# Redesigning a minibinder against a Leucothrix thioredoxin-like protein

The starting design was an 82-residue minibinder with two helices and three strands, set against a thioredoxin-like fold domain-containing protein from Leucothrix. Nothing was tested at the bench: all structures and binding effects here are model predictions.

Target sequence: MKLKWLVLPLIAVFVSFSHLSASTVDDTDTPRTEHVVIEENNLQKLSEEMKRNKLGLVIMFHAEYCDFCDRLEHELLQPMVRSGEYDDKVLIRKIQVDGAYDLVNFNGQQVSSDQLTTMYDASMTPTLVFLDAEGAEQAERILGYTTPDFFAAYVERAINKLHKAVSAQ

Starting binder: MSAPERRLERLARDYVRRNAPNAGPDINVAIEPRDDPDPPADARYQLVIEYRPRGADDPKFIAVGDFPRLREAQRAVLAALQ

A model of the two together, with the target as the first chain:
């Protein structure tokens, strides 16, 4: 195996970390919650919403300290959530594979996030999984990430396939 | 040194085949520094698996999350480099 030593990019990161809220985003004034990719912890409650509205679910299985996960979220998933373009077809969530938090699964059972990850065999990240309200995969999962130029089309095709399956149920 | 690397490549190849059945035959594995300029000591490196789905123009990249057998193989390769 060749270890590829990348030339260190001398990107002079300007010293100011402005954690200024980009002003005017006020959670108390927004009729919806934040336009972010939510870390999911209750799939049973989500399943009830999915049944009511005939929605699929896109889960990104992700890990702490995962560069490709951070890029997929920032470059694709967060823009999709903010735009609302797919709100009539899917909910978009993330689940941390190496987390030690509890969640409620599709059957109402309390499990850990890593137990759910094992159930879907999604231990490598990022993995996009396309589920119906019962937690069954209705489109081929997408393993890994590349650049947004082509990846958006892969995700859109999978969302449309999932939406067809959910709409026929 | 080459024995740990072969094990790492076998495990990576088996995972990709199980999870991406349309993957082409060329699966590349690399241990790379993370993009984080100040990473935690236990997260300075990531295992990157590159594979190309049949008919795709671009490869896809996986960073290892929580997969203990691949983490063990990665640590064995890193230890052998010291």
């Amino acid at each position: 195996m060749k270890l590829k030593w990348l030339v260190l990019p001398l990107i002079a990161v300007f010293v100011s970390f402005s954690h200024l809220s980009a002003s005017t985003v006020d959670d108390t004034d927004t009729p919806r919650t934040e336009h972010v990719v939510i870390e999911e912890n209750n799939l049973q409650k989500l399943s009830e919403e999915m049944k009511r509205n005939k929605l699929g679910l896109v889960i990104m299985f992700h890990a702490e300290y995962c560069d490709f996960c951070d890029r997929l979220e920032h470059e694709l998933l967060q823009p999709m959530v903010r735009s609302g373009e797919y709100d009539d077809k899917v909910l978009i969530r993330k689940i941390q594979v190496d987390g030690a938090y509890d969640l409620v699964n599709f059957n109402g059972q309390q499990v850990s996030s890593d137990q759910l990850t094992t159930m879907y065999d999604a231990s490598m990240t990022p993995t996009l999984v396309f589920l119906d309200a019962e937690g069954a995969e209705q489109a081929e999962r997408i393993l890994g990430y590349t650049t947004p130029d082509f990846f958006a089309a892969y995700v859109e095709r999978a969302i449309n396939k999932l939406h067809k399956a959910v709409s026929a149920q | 040194m080459s024995a740990p690397e072969r094990r790492l490549e076998r495990l990576a190849r088996d995972y990709v085949r199980r999870n991406a059945p349309n993957a082409g035959p060329d699966i590349n594995v690399a241990i790379e520094p993370r993009d984080d300029p100040d990473p935690p000591a236990d997260a300075r490196y990531q295992l990157v698996i590159e594979y190309r789905p049949r008919g795709a123009d671009d490869p896809k990249f996986i960073a290892v999350g929580d997969f203990p057998r691949l983490r063990e193989a990665q640590r064995a390769v890193l230890a052998a480099l010291q």

The binder's third strand paired with the target's backbone at T125 and Y145. Its first helix lay near target D121, M124 and L143, and a loop reached target Y65 and D67. Each round placed script-chosen mutations in the baseline, the best binder so far.

## Round 1: Y to F at position 15, F to E at 61, I to Y at 62

This variant scored far below the starting design and could not be placed reliably on the target. Binder Y15 had hydrogen-bonded to the backbone of target D121 and M124, which phenylalanine's side chain cannot do. Binder F61 had rested on target F68, and I62 on target M124 and L143. Added charge or bulk may have disrupted these hydrophobic contacts.

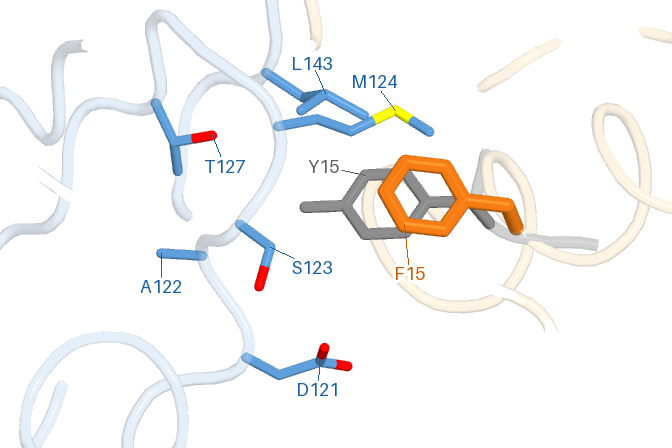
Y to F at position 15, laid onto the earlier pose near target D121, M124 and L143, with the old side chain gray, the new orange and target residues blue. The close-ups each come from a single predicted structure, whose polar contacts are dashed; the text goes by what most predictions agree on, which may be fewer bonds.

## Round 2: V to F at position 48, Y to L at 51, A to V at 56

The set underperformed badly in silico, with no dependable pose. Binder V48 had touched target F68, where a ring might crowd the interface. Leucine could not reproduce binder Y51's hydrogen bond to the target's L143 backbone, while binder A56 had only grazed target Y154.

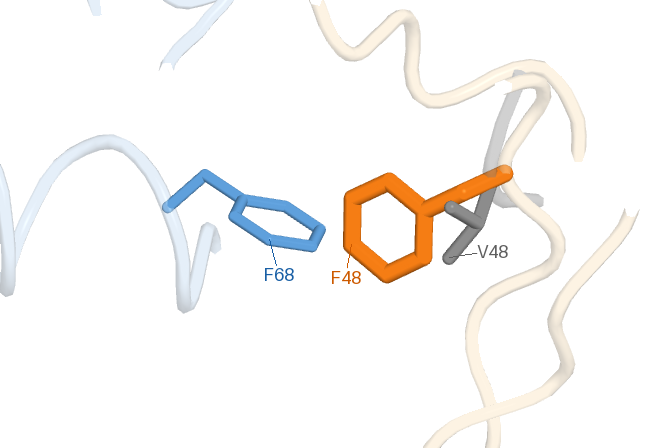
V to F at position 48, laid onto the earlier pose beside target F68.

## Round 3: N to H at position 19

Histidine scored below the baseline. It kept the asparagine's hydrogen bond to target R141 and added bonds to target D121, while binder D35 and D66 lost packing elsewhere. The richer local contacts did not explain the decline.

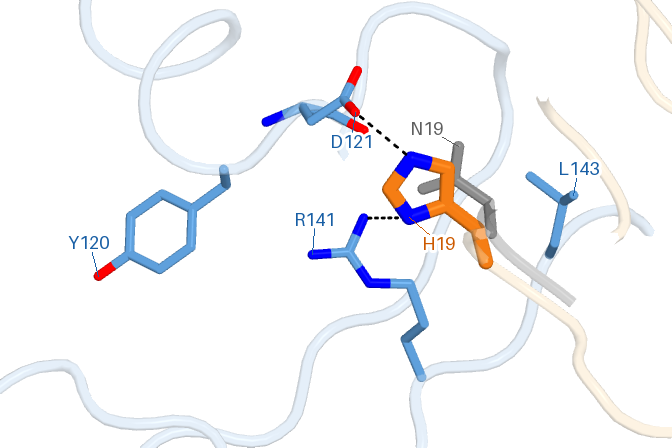
N to H at position 19, near target D121 and R141.

## Round 4: K to I at position 60, I to V at 62, D to P at 66

These mutations outperformed the starting design by a wide margin in silico and became the baseline. The pose shifted. Binder K60 had lain against target F151 and Y154; isoleucine also reached target G144, Y145 and F150, plausibly suiting this aromatic patch better than a charged residue.

Binder V62 added target T125 and G144 to its M124 and L143 contacts, and position 66 moved from target V97 and D98 to Y65. Binder V16, N19 and A20 also settled against target L143. No single mutation could be credited.

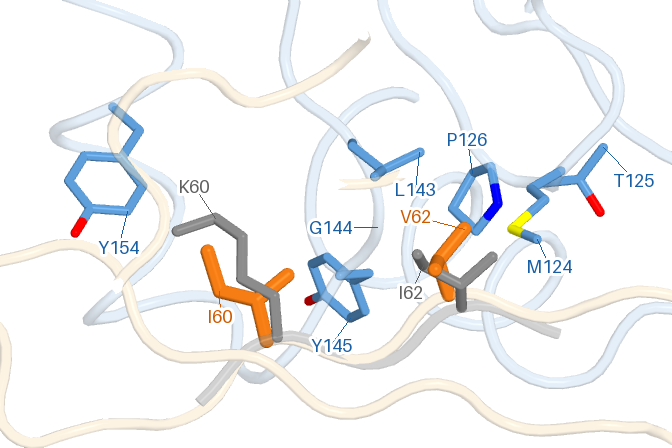
K to I at position 60 and I to V at 62, near target M124, L143, Y145 and Y154.

## Round 5: P to L at position 21, D to N at 58, I to N at 60

The variant scored below the new baseline. Binder L21 gained contact with target E140, and N58 stayed on target F150. Binder N60 traded isoleucine's broad packing for a hydrogen bond to the target's L143 backbone, probably a poor exchange on an aromatic surface.

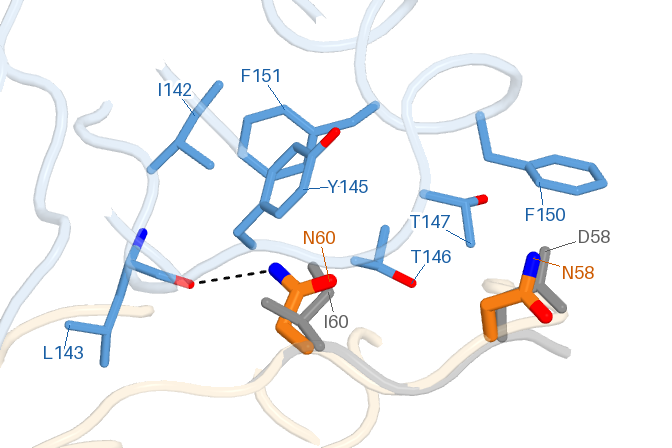
I to N at position 60 and D to N at 58, near target L143, F150 and F151.

## Round 6: Y to F at position 15, R to S at 18, F to W at 61

In silico, this combination underperformed heavily. Binder F15 still touched target M124 but lacked the tyrosine's bonds to the target backbone at D121, S123 and M124. Serine gave up binder R18's salt bridge to target D121. Binder W61 retained the strand pairing and contact with target F68, so the polar losses seemed the likelier cause.

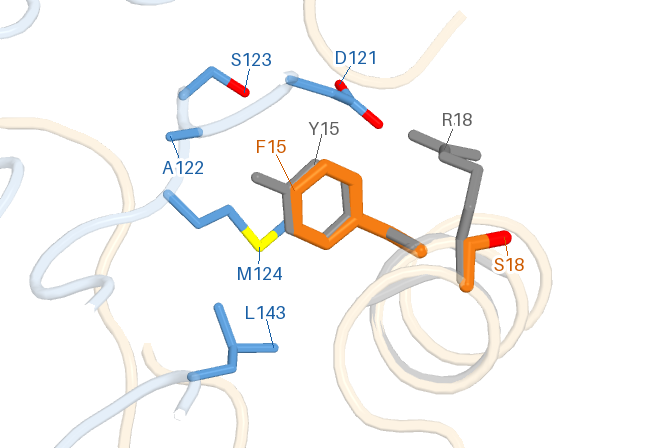
Y to F at position 15 and R to S at 18, near target D121, S123 and M124.

## Round 7: Q to Y at position 46, P to Q at 59, P to Y at 66

The variant scored level with the baseline and was not kept. Binder position 46 exchanged a hydrogen bond to target D67 for packing on F68, and binder Y66 touched target C66 as well as Y65. Binder Q59 preserved a backbone bond to target T146. Gains and losses may have cancelled.

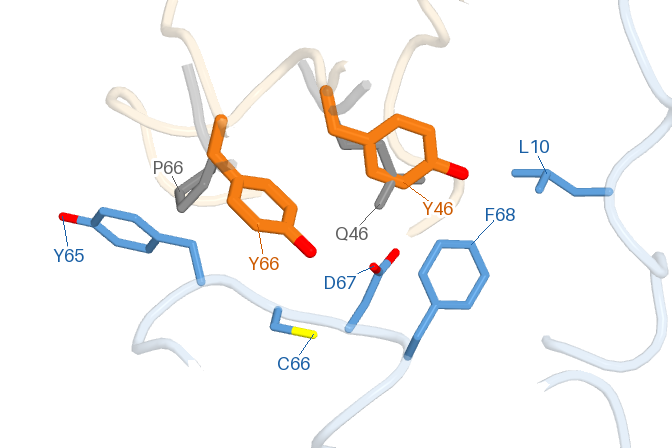
P to Y at position 66 and Q to Y at 46, near target Y65, D67 and F68, with the old binder laid onto the new pose.

## Round 8: V to L at position 64

Leucine outperformed valine in silico and was carried forward. Both sat against target M124, but leucine's longer reach may have fitted the flexible methionine more snugly. Binder A63 also gained contact with target F68, although Q46 lost its bond to target D67.

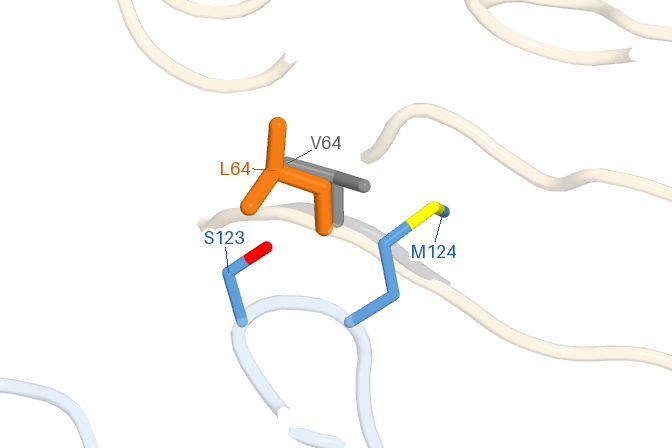
V to L at position 64, beside target S123 and M124.

## Round 9: L to V at position 11, V to L at 48, L to R at 70

This set scored above the baseline and replaced it. Binder positions 11 and 70 had no consistent target contact before or after. Binder L48 met target F68, as valine had, perhaps filling the space better, and L64 now reached target S123. The contacts did not reveal which mutation helped.

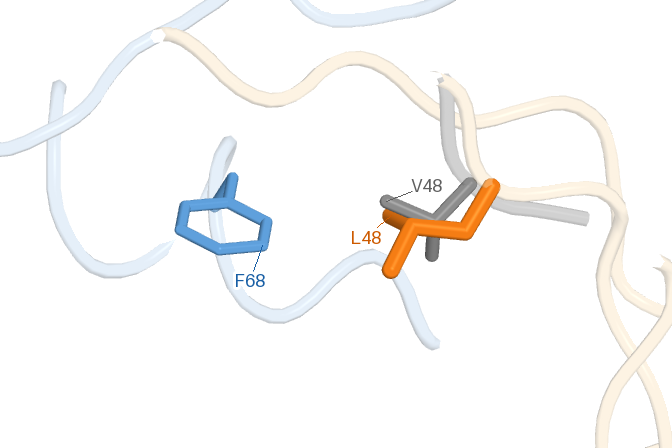
V to L at position 48, beside target F68.

## Round 10: P to H at position 59, F to L at 61, L to F at 81

Together these underperformed in silico. Binder H59 and L61 kept their backbone bonds to target T146 and Y145, and F81 touched target S123 as well as M124. Binder L61 still met target F68, though perhaps less fully than the flat phenylalanine ring had.

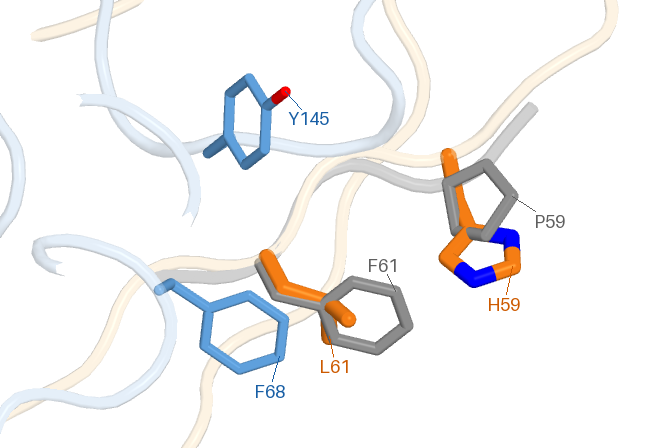
F to L at position 61 and P to H at 59, with target F68 and Y145.

## Round 11: A to I at position 56

Isoleucine scored on a par with alanine, so the baseline stood. Both touched target F150, suggesting that this loop position tolerated extra bulk without profiting from it.

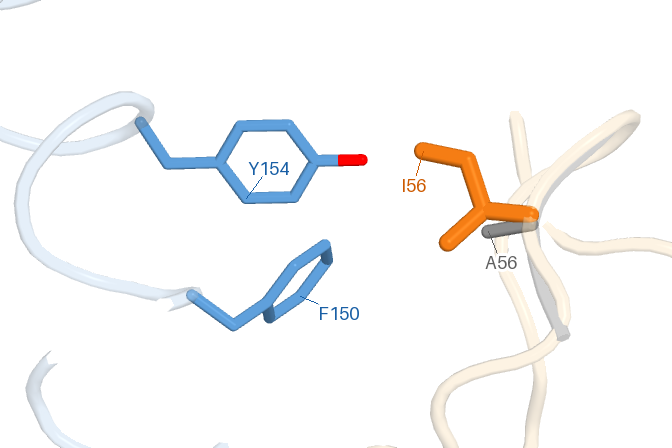
A to I at position 56, near target F150 and Y154.

## Round 12: Y to F at position 15, N to D at 19, P to V at 53

The result scored below the baseline. Binder F15 again lacked the hydroxyl that bonded to the target backbone. Binder D19 formed a salt bridge with target R141 but lost the bond to D121, whose negative charge may have repelled it. Binder position 53 moved from target Y154 to F150.

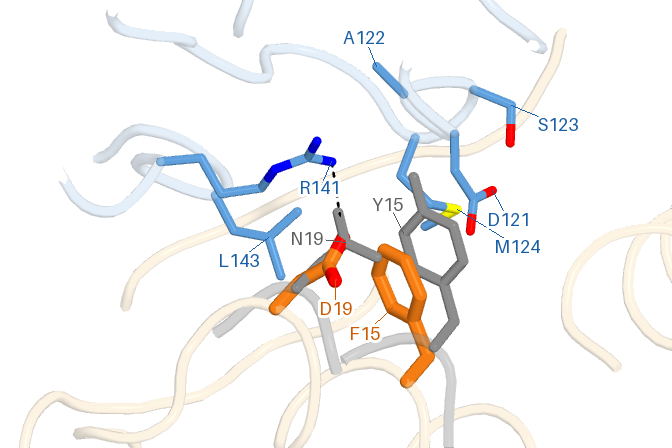
Y to F at position 15 and N to D at 19, near target D121, M124 and R141.

## Round 13: Y to A at position 15, R to W at 34, L to I at 64

This variant underperformed the baseline in silico. Binder A15 and I64 each retained only target M124. Binder W34 lay along target Y65, C66 and D67, without arginine's bond to the Y65 backbone or its salt bridge to D67. The new packing apparently could not repay the lost polar contacts.

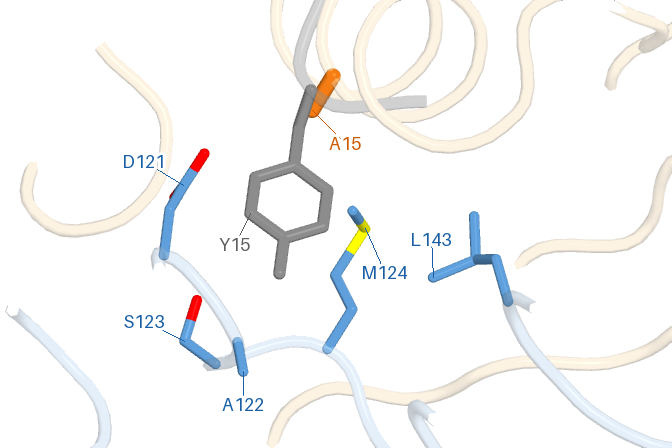
Y to A at position 15, near target D121, S123 and M124.

## Round 14: P to L at position 40, I to L at 49, F to H at 61

The trio scored far below the baseline. Binder position 40 lost target Y65, as did nearby A43, while L49 stayed on target M124. Binder H61 kept its strand pairing and touched target F68, but L48 lost that ring. A more polar residue at 61 may have weakened this hydrophobic cluster.

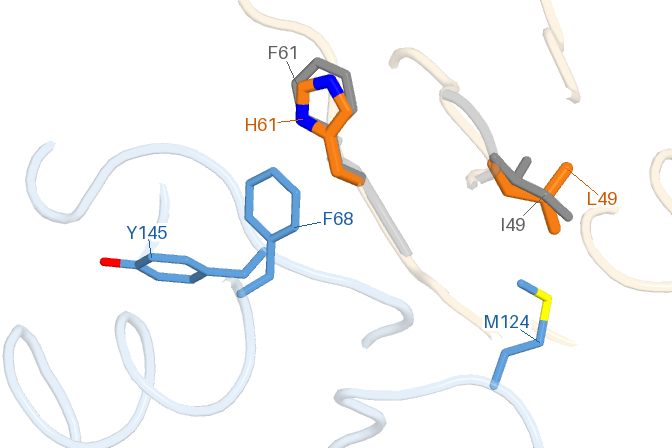
F to H at position 61 and I to L at 49, with target F68, M124 and Y145.

## Round 15: A to P at position 20, R to K at 34, L to Y at 64

These mutations underperformed sharply in silico. Binder P20 stayed on target L143, and K34 kept arginine's polar contacts but not its packing on target Y65. Binder Y64 still met target S123 and M124, yet Y15 lost its bonds to their backbone, possibly displaced by the added ring.

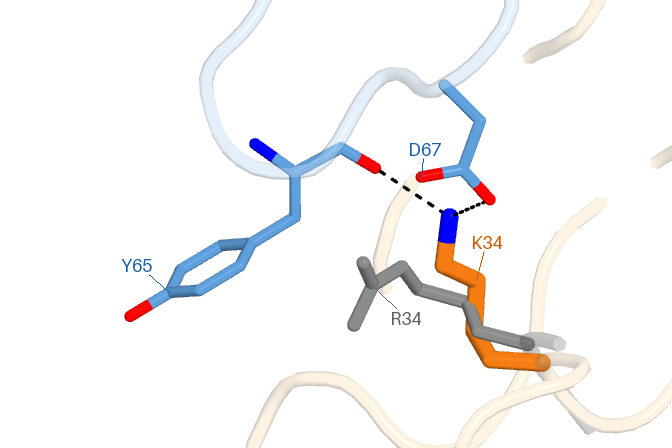
R to K at position 34, beside target Y65 and D67.

## Round 16: V to L at position 16, N to V at 19, A to S at 63

The variant scored below the baseline. Binder L16 only brushed target L143, where valine had packed, and V19 could not hydrogen-bond to target D121 or R141. Binder S63 added a bond to the target's T125 backbone, but Y15 lost those to target S123 and M124. The weakened helix contacts probably dominated.

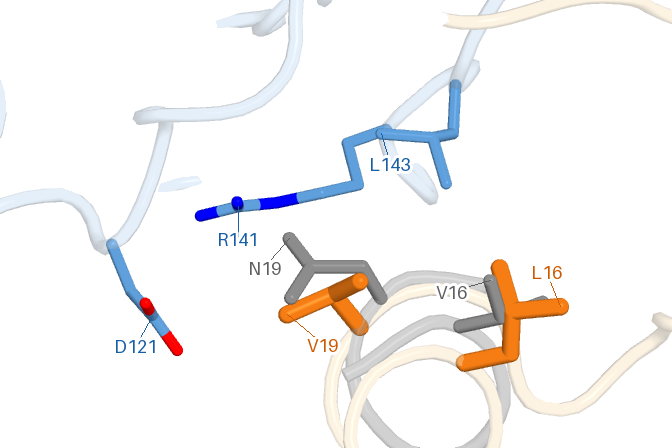
N to V at position 19 and V to L at 16, near target D121, R141 and L143.

## Round 17: R to K at position 18, R to D at 34, V to Y at 62

This set scored far below the baseline and yielded no trustworthy pose. Binder K18 preserved the charge that had paired with target D121, whereas D34 reversed the one facing target D67. Binder V62 had nestled among target M124, T125, L143 and G144, a space probably too tight for tyrosine, as round 1 also suggested.

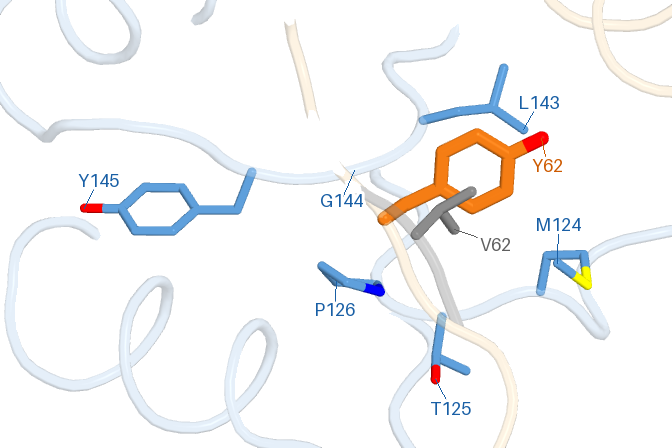
V to Y at position 62, near target M124, T125, L143 and G144.

## The final design

The best binder came from round 9 and carried the mutations of rounds 4, 8 and 9. It far outperformed the start in silico, with a confidently predicted interface.

Final binder: MSAPERRLERVARDYVRRNAPNAGPDINVAIEPRDDPDPPADARYQLLIEYRPRGADDPIFVALGPFPRRREAQRAVLAALQ

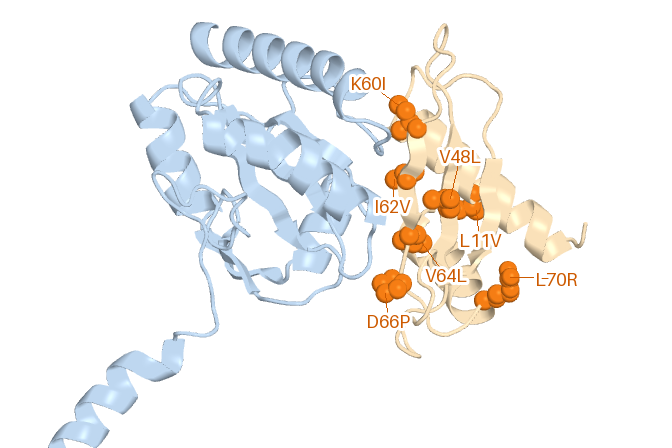
The final complex, with the target pale blue, the binder pale orange and side chains that differ from the start as orange spheres.

## What this target wants from a binder

The predictions favored a binder strand paired with target T125 and Y145 and lined with hydrophobic side chains: I60 on the aromatic patch, F61 on target F68, a compact V62 between target M124 and L143, and L64 on M124. Binder L48 also supported target F68. Around this core they favored polar anchors: Y15 for the backbone of target D121, S123 and M124, R18 for D121, N19 for D121 and R141, Y51 for the L143 backbone, and R34 for Y65 and D67.

The predictions argued against losing the hydroxyl at binder position 15, replacing N19, putting polar residues at 60 or 61, and placing tyrosine at 62 or 64. Only the preferences for leucine over valine at 64 and asparagine over histidine at 19 were isolated; the rest were inferred from grouped mutations.